User: The target is a bacterial PIN domain-containing protein.

Target sequence: MKKVYLDTNILLDYFNSERAYHNEARQLVYYLLTNNIQIVFSEDMISTLVYILKKTNIDMMQFYNYLSKITLDPKILICSFSGSVIRSACQMCQSYNDDFEDYLQYFCAEKENCCAIYSMDKKFPNLKIPVKRYGEIDI

Starting minibinder sequence: KKKFTEEELQRIFDKIDEGDPDGKFGKPLKRLKDLLRKVVDNYNDPENPISEEDRESARSVVVFLQHDVTIFGSDAEAQRILDRLEEAVQ

In silico complex, binder last:
Amino acid sequence: MKKVYLDTNILLDYFNSERAYHNEARQLVYYLLTNNIQIVFSEDMISTLVYILKKTNIDMMQFYNYLSKITLDPKILICSFSGSVIRSACQMCQSYNDDFEDYLQYFCAEKENCCAIYSMDKKFPNLKIPVKRYGEIDI
Amino acid sequence: KKKFTEEELQRIFDKIDEGDPDGKFGKPLKRLKDLLRKVVDNYNDPENPISEEDRESARSVVVFLQHDVTIFGSDAEAQRILDRLEEAVQ
């Protein structure tokens, strides 16, 4: 089964209808789910999602219910950081002037053998795993 | 066991379409609707087949729709239909 990593902003776009790319995120998620592609994201992004979404008008109790359900979903993989992911991100930041969090996400995607990463950030690391934008669904 | 009606399924399809008012994402939405129809047809008559792969995909889709429908409105009937679909797709 193919695996695709979604960065934090893709998930924020999906869960917050006031974001400009909300519909694009919805289409991407439904495309992946209906085409037998696993969705991967990092455990650390969950805390960020909760922190940001609490400041919106969404029903957080319903969101917690949905979040709890997706942890049991075989189409959803939540990647935990490990010492090796953190070490690799540290090594890249010593060589490049890039965002540490982006490297954490990249090495989680690598650890899970993702074939693509979705991110709208033009500065997201462009290494072995291709970075795709909304509308690029040739996975 | 009470069967799903066409009106119930169409209500869910209308909610899905409300999230794509420009029709830009028609192909992914068609696949999604086809999947939900397979679930309903199998539930209403077990001789209508659904593969385990499609059932697994439908489980994921229904959970995501329950959140999506909630964000776009307080349609209690659509929520009840989605809850029934979640049960049906097990």

Advisor: All structures and binding outcomes here are computed predictions, not assay measurements.

User: Should mutating the binder's glutamate 56 to lysine and leucine 65 to tyrosine be avoided?

Advisor: Yes, predicted binding drops. Binder Glu56 lies against target Pro74 and forms a salt bridge with Lys75, which the new lysine only grazes. Binder position 65 meets target Tyr30 either way. The lost charge pair is a plausible cause, though the mutations are not tested separately. The starting design remains the parent sequence.

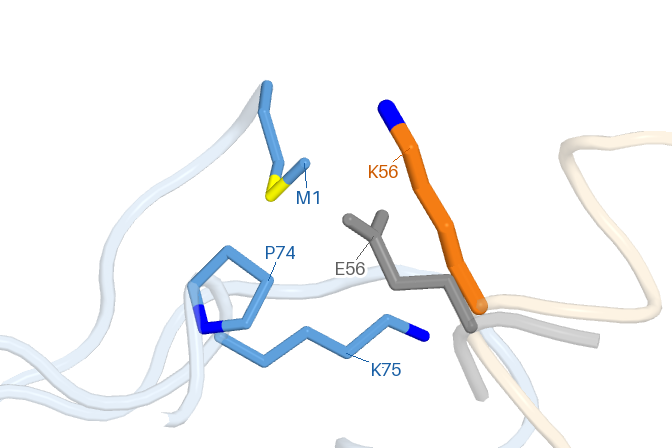
Glutamate 56 to lysine, with the old side chain gray, the new one orange, and target residues including Pro74 and Lys75 blue. In every panel, a dashed line is a polar contact in that particular model; the text counts only contacts that most of the models share.

User: Explain briefly how phenylalanine 64 to leucine plus aspartate 68 to glutamate changes binding.

Advisor: The pair boosts predicted binding. In the binder's third helix, Leu64 keeps target Tyr14 and Val29 while trading Leu33, Ile70 and Ile76 for Tyr30 and Tyr66. Binder Glu68 retains the salt bridge to target Arg26 and the hydrogen bond to Tyr30, and adds one to Tyr14, perhaps through its longer reach. Both mutations enter the parent sequence.

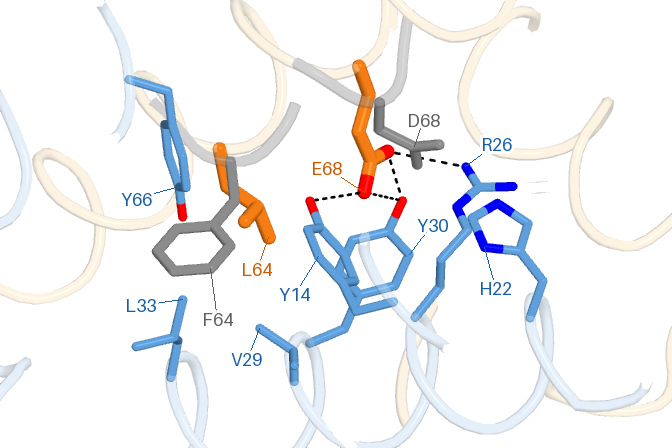
Phenylalanine 64 to leucine and aspartate 68 to glutamate, with target Tyr14, Arg26, Val29 and Tyr30.

User: Were the binder to carry histidine 67 to phenylalanine, alanine 78 to valine and glutamine 79 to methionine, how would it fare?

Advisor: Likely better than the parent sequence. Binder His67 rests on target Tyr66, whereas phenylalanine also reaches Tyr14, Phe15 and Phe63, an aromatic cluster that should suit a nonpolar ring. Binder positions 78 and 79, in the fourth helix, make no lasting target contact before or after. The trial cannot divide the credit, and all three carry forward.

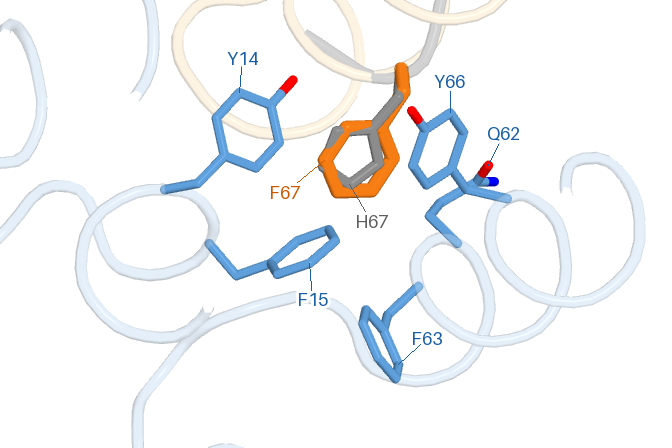
Histidine 67 to phenylalanine, with target Tyr14, Phe15, Phe63 and Tyr66.

User: Would one anticipate weaker binding from proline 28 to isoleucine?

Advisor: No, better binding is predicted. In the binder's second helix, proline touches target Tyr31, while isoleucine spans Gln27, Tyr30 and Tyr31. Its branched hydrocarbon probably covers this patch more fully. Binder Arg31 also gains a hydrogen bond to the backbone of target Thr34. The mutation joins the parent sequence.

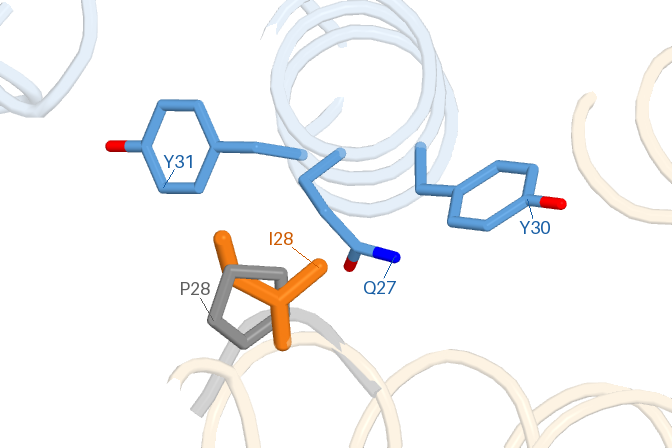
Proline 28 to isoleucine, with target Gln27, Tyr30 and Tyr31.

User: Can you tell me whether leucine 32 to phenylalanine improves or worsens binding?

Advisor: It greatly worsens predicted binding. Both side chains sit against target Tyr30 and Thr34, but surrounding contacts rearrange, and binder Ser57 loses its hydrogen bond to the backbone of target Leu33. The ring may fit this spot poorly enough to disturb its neighbors. Leucine stays.

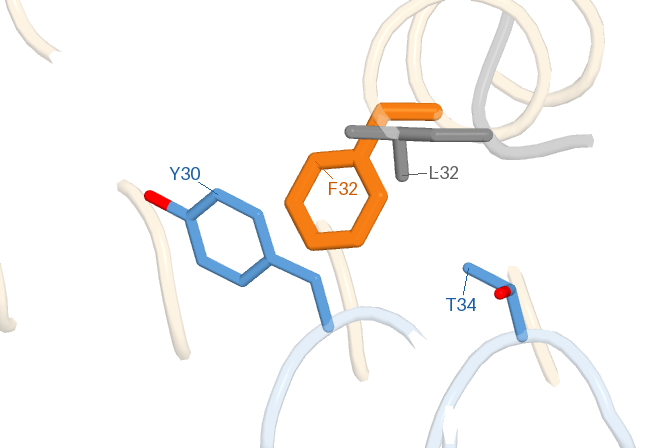
Leucine 32 to phenylalanine, with target Tyr30 and Thr34.

User: Should glutamate 53 to threonine be avoided?

Advisor: Not necessarily; it is predicted to be neutral. Threonine still touches target Asn36 but lacks glutamate's hydrogen bond to it, suggesting that this bond contributes little. The parent sequence is unchanged.

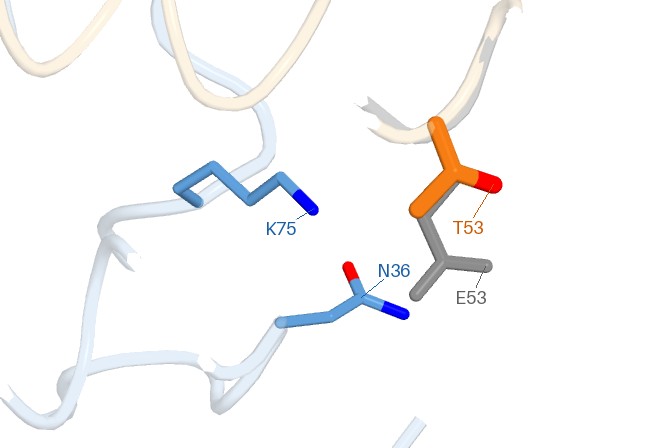
Glutamate 53 to threonine, with target Asn36 and Lys75.

User: How does leucine 32 to isoleucine change binding?

Advisor: It sharply erodes predicted binding. Isoleucine keeps target Tyr30 but misses Thr34, and binder Leu29 and Arg31 lose their packing against target Tyr30 and Asn35, respectively. New contacts along the third helix apparently do not compensate. Since the two side chains are equal in size, shape seems to matter here, and leucine is retained.

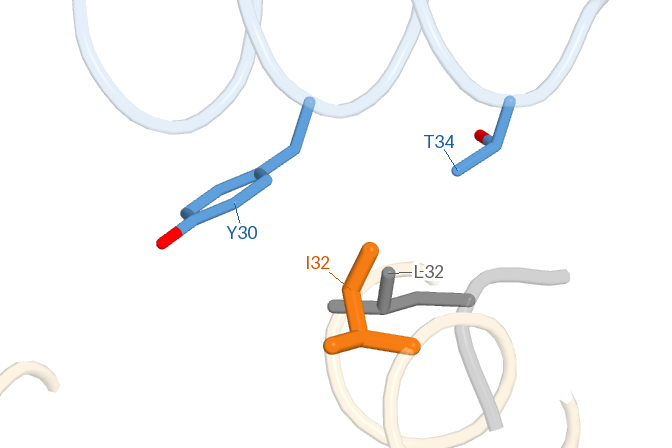
Leucine 32 to isoleucine, with target Tyr30 and Thr34.

User: Were the binder to carry serine 60 to glutamate, how would it compare?

Advisor: Likely worse than the parent sequence. Serine nestles against target Leu33 and hydrogen-bonds to Asp73. Glutamate gains a salt bridge to target Lys75, but places negative charge beside Asp73, while binder Glu56 loses its own bridge to that lysine. The exchange probably adds repulsion for little gain, so serine stays.

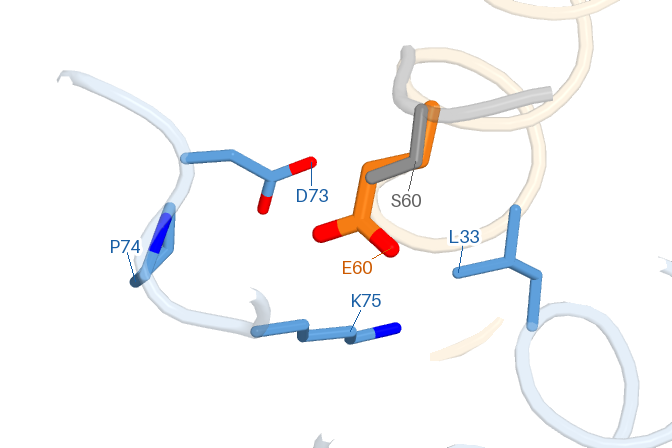
Serine 60 to glutamate, with target Leu33, Asp73 and Lys75.

User: Would one expect the isoleucine 28 to phenylalanine variant to bind less well?

Advisor: Yes, much weaker binding is expected. The ring keeps target Tyr31 and reaches Ile137, but abandons Gln27 and Tyr30. Binder Leu32 also parts from target Thr34, and binder Phe67 from target Tyr14. Despite some new contacts elsewhere, the extra bulk appears to unsettle the interface. Isoleucine remains.

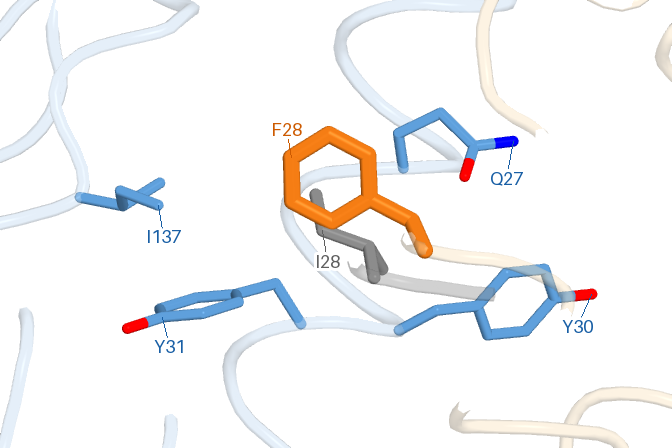
Isoleucine 28 to phenylalanine, with target Gln27, Tyr30, Tyr31 and Ile137.

User: Does isoleucine 28 to glutamine with glutamate 86 to valine improve or worsen binding?

Advisor: Neither; the prediction looks neutral. Of isoleucine's partners, glutamine keeps only target Tyr31, and valine gives up the salt bridge to target Lys69. Binder Leu29 picks up target Gln27, but the contacts do not really explain why the losses are tolerated. Neither mutation is kept.

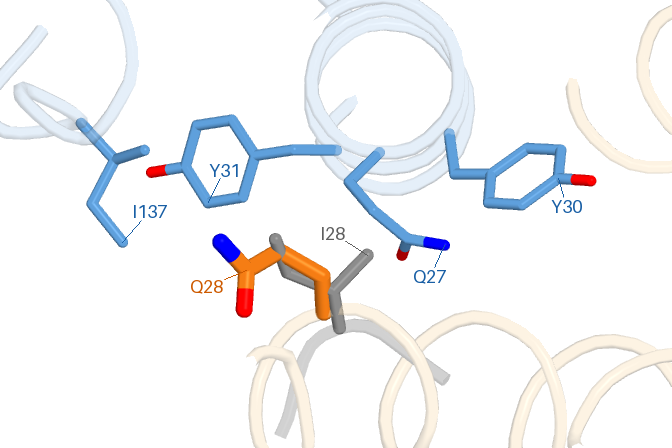
Isoleucine 28 to glutamine, with target Gln27, Tyr30 and Tyr31.

User: Should leucine 65 to valine be avoided?

Advisor: Yes, modelled binding drops. Leucine extends from the binder's third helix to target Tyr30, while valine has no consistent contact with the target. It is probably too short to reach the ring. The parent sequence keeps leucine.

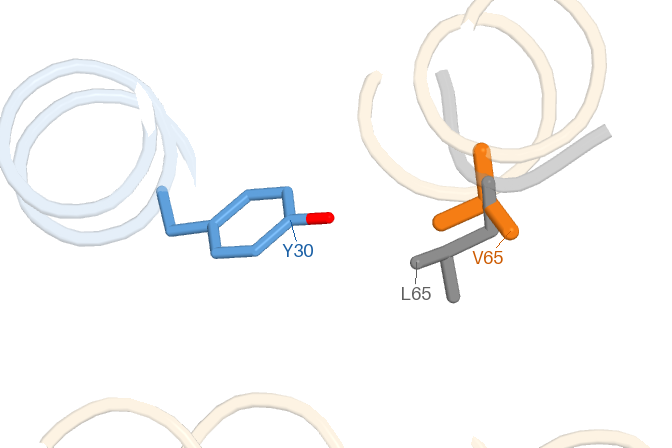
Leucine 65 to valine, with target Tyr30.

User: Explain briefly how serine 57 to glutamate changes binding.

Advisor: It erodes predicted binding. Serine hydrogen-bonds to the backbone of target Leu33, whereas glutamate, longer and lacking a hydroxyl donor, leans on Thr34. Binder Arg31 also loses its hydrogen bonds to target Thr34 and Asn35, possibly through crowding. Serine is retained.

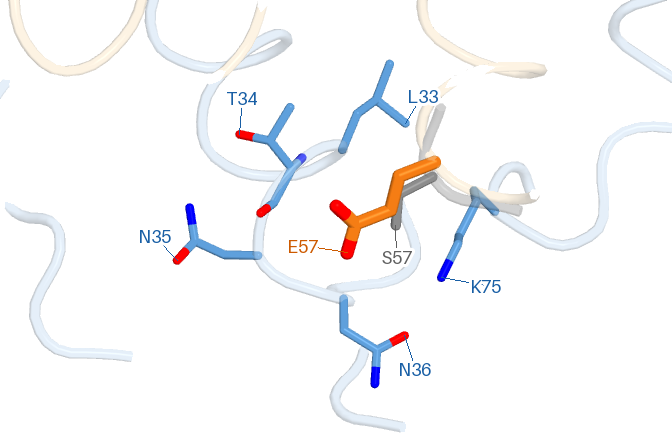
Serine 57 to glutamate, with target Leu33, Thr34 and Asn35.

User: How would a binder fare with isoleucine 28 to phenylalanine, glutamate 68 to methionine and isoleucine 71 to glycine?

Advisor: Likely far worse than the parent sequence. Phenylalanine again leaves target Gln27 and Tyr30. Methionine lies against target Tyr14, His22 and Arg26 without glutamate's hydrogen bonds or salt bridge. Binder Ile71 covers target Ile58, Asp59 and Gln62, whereas glycine only brushes Phe15 and Ile58. The whole binder also shifts on the target. The mutation at 28 is very damaging alone, so the cost of the others is unclear. None carries forward.

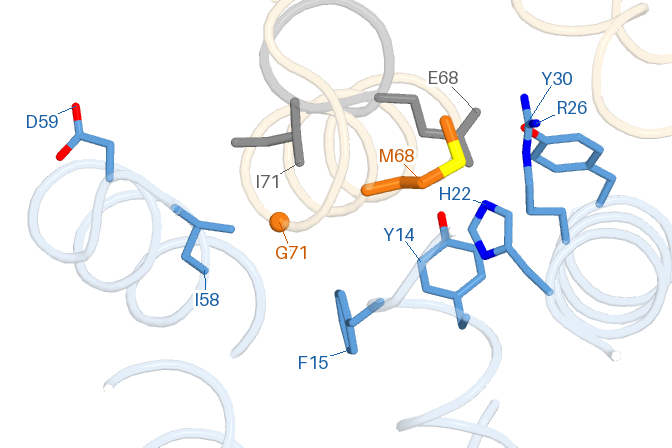
Glutamate 68 to methionine and isoleucine 71 to glycine, with target Tyr14, Arg26, Tyr30 and Ile58.

User: Would one anticipate weaker binding from leucine 64 to phenylalanine?

Advisor: Yes, weaker binding is predicted. The restored ring keeps target Tyr14 and Val29 but touches Leu33 and Ile76 instead of Tyr30 and Tyr66. This isolates one mutation from the second trial and indicates that leucine helps in its own right, perhaps by fitting better among the tyrosines. It stays.

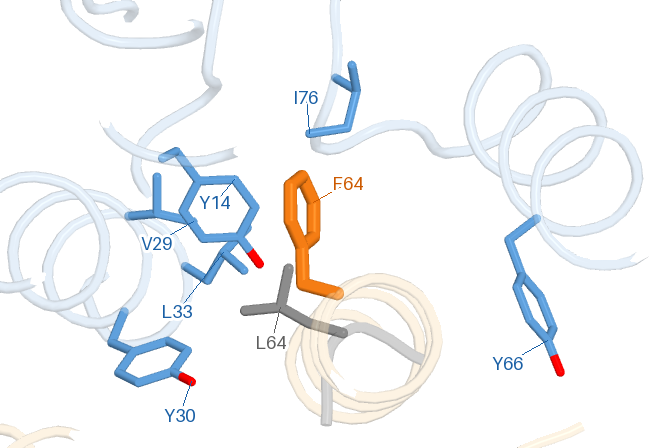
Leucine 64 to phenylalanine, with target Tyr14, Val29, Tyr30, Leu33 and Tyr66.

User: Can you tell me whether phenylalanine 67 to glutamine plus isoleucine 71 to arginine improves or worsens binding?

Advisor: Neither; computed binding is about the same. Glutamine gives up much of the aromatic cluster but keeps target Tyr66 and hydrogen-bonds to Tyr14. Arginine keeps target Ile58, leaves Asp59 and Gln62, and lies against Phe15, hydrogen-bonding to its backbone. The new polar bonds may offset the lost packing. The parent sequence stands.

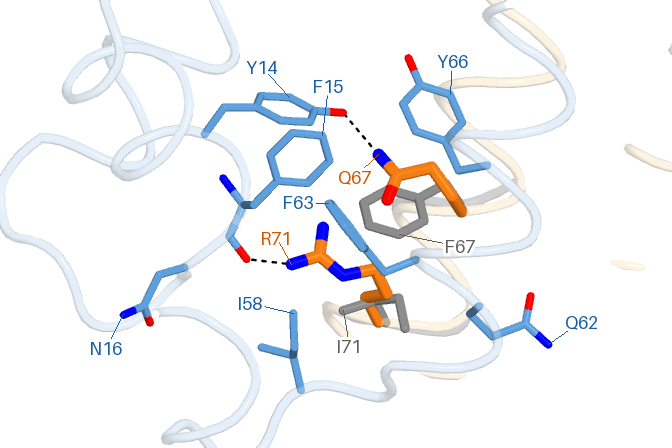
Phenylalanine 67 to glutamine and isoleucine 71 to arginine, with target Tyr14, Phe15, Ile58 and Tyr66.

User: Should leucine 64 to methionine together with leucine 65 to valine be avoided?

Advisor: Yes, predicted binding drops steeply. Methionine trades target Tyr66 for Leu33, valine again loses target Tyr30, and binder Leu32 separates from target Thr34. The drop exceeds that for valine alone, suggesting that methionine adds a cost, at least in this combination. Both leucines remain.

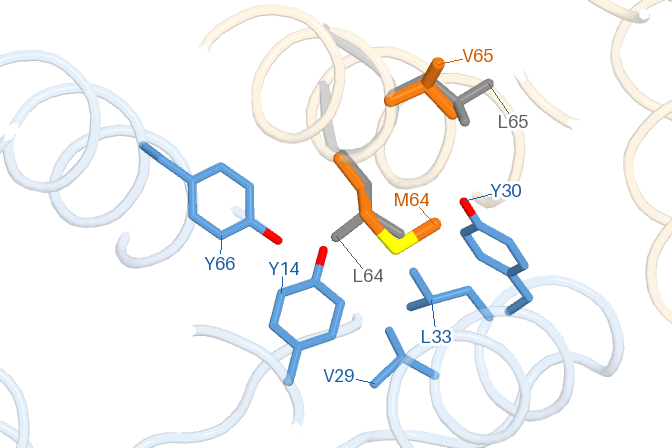
Leucine 64 to methionine and leucine 65 to valine, with target Tyr30, Leu33 and Tyr66.

User: What does glutamate 68 to aspartate do to binding?

Advisor: It erodes modelled binding. Aspartate preserves the hydrogen bonds to target Tyr14 and Tyr30 and the salt bridge to Arg26, but no longer rests against either tyrosine. With charge unchanged, glutamate's extra methylene probably supplies useful packing. Glutamate is kept.

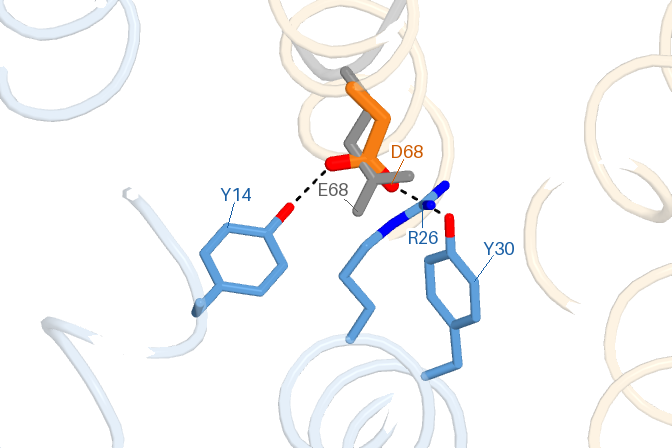
Glutamate 68 to aspartate, with target Tyr14, Arg26 and Tyr30.

User: Were the binder to carry leucine 64 to tyrosine and glutamate 86 to tryptophan, how would it fare?

Advisor: Likely far worse than the parent sequence. Like phenylalanine, tyrosine gains target Leu33 while losing Tyr30 and Tyr66. Tryptophan forfeits the salt bridge to target Lys69 and finds no stable partner, and binder Arg31 loses its hydrogen bond to target Thr34. A ring at 64 again looks ill-suited, though either mutation could contribute. Neither is adopted.

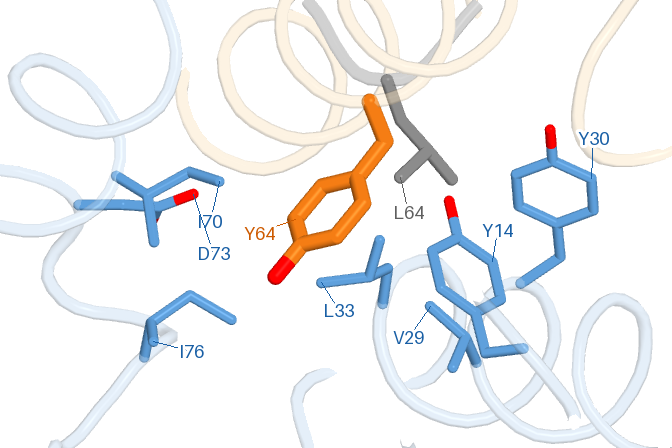
Leucine 64 to tyrosine, with target Tyr14, Val29, Tyr30, Leu33 and Tyr66.

User: Which design is best overall?

Advisor: The one from the fourth trial, predicted to bind far better than the start. It carries proline 28 to isoleucine, phenylalanine 64 to leucine, histidine 67 to phenylalanine, aspartate 68 to glutamate, alanine 78 to valine and glutamine 79 to methionine.

Final sequence: KKKFTEEELQRIFDKIDEGDPDGKFGKILKRLKDLLRKVVDNYNDPENPISEEDRESARSVVVLLQFEVTIFGSDAEVMRILDRLEEAVQ

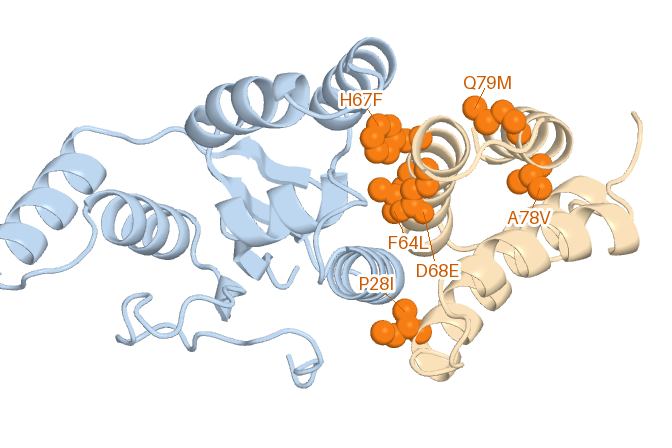
The final complex, with the target pale blue, the binder pale orange, and side chains that differ from the start as orange spheres.

User: What does this target want from a binder?

Advisor: The predictions favor closely fitted aliphatic side chains from the binder's second and third helices around target Tyr30: isoleucine at 28 and leucines at 32, 64 and 65. At binder position 68 they favor glutamate, which pairs with target Arg26 while both hydrogen-bonding to and lying against Tyr14 and Tyr30. Small hydrogen-bonding serines suit binder positions 57 and 60. Phenylalanine at 67 fits the target's aromatic cluster, although glutamine there with arginine at 71 does comparably. Threonine at 53 is also tolerated, as is glutamine at 28 combined with valine at 86.

On the binder, the predictions disfavor aromatic rings at 28, 32 and 64, branching next to the backbone at 32 and 65, shortening the acid at 68, and glutamate at 57 or 60.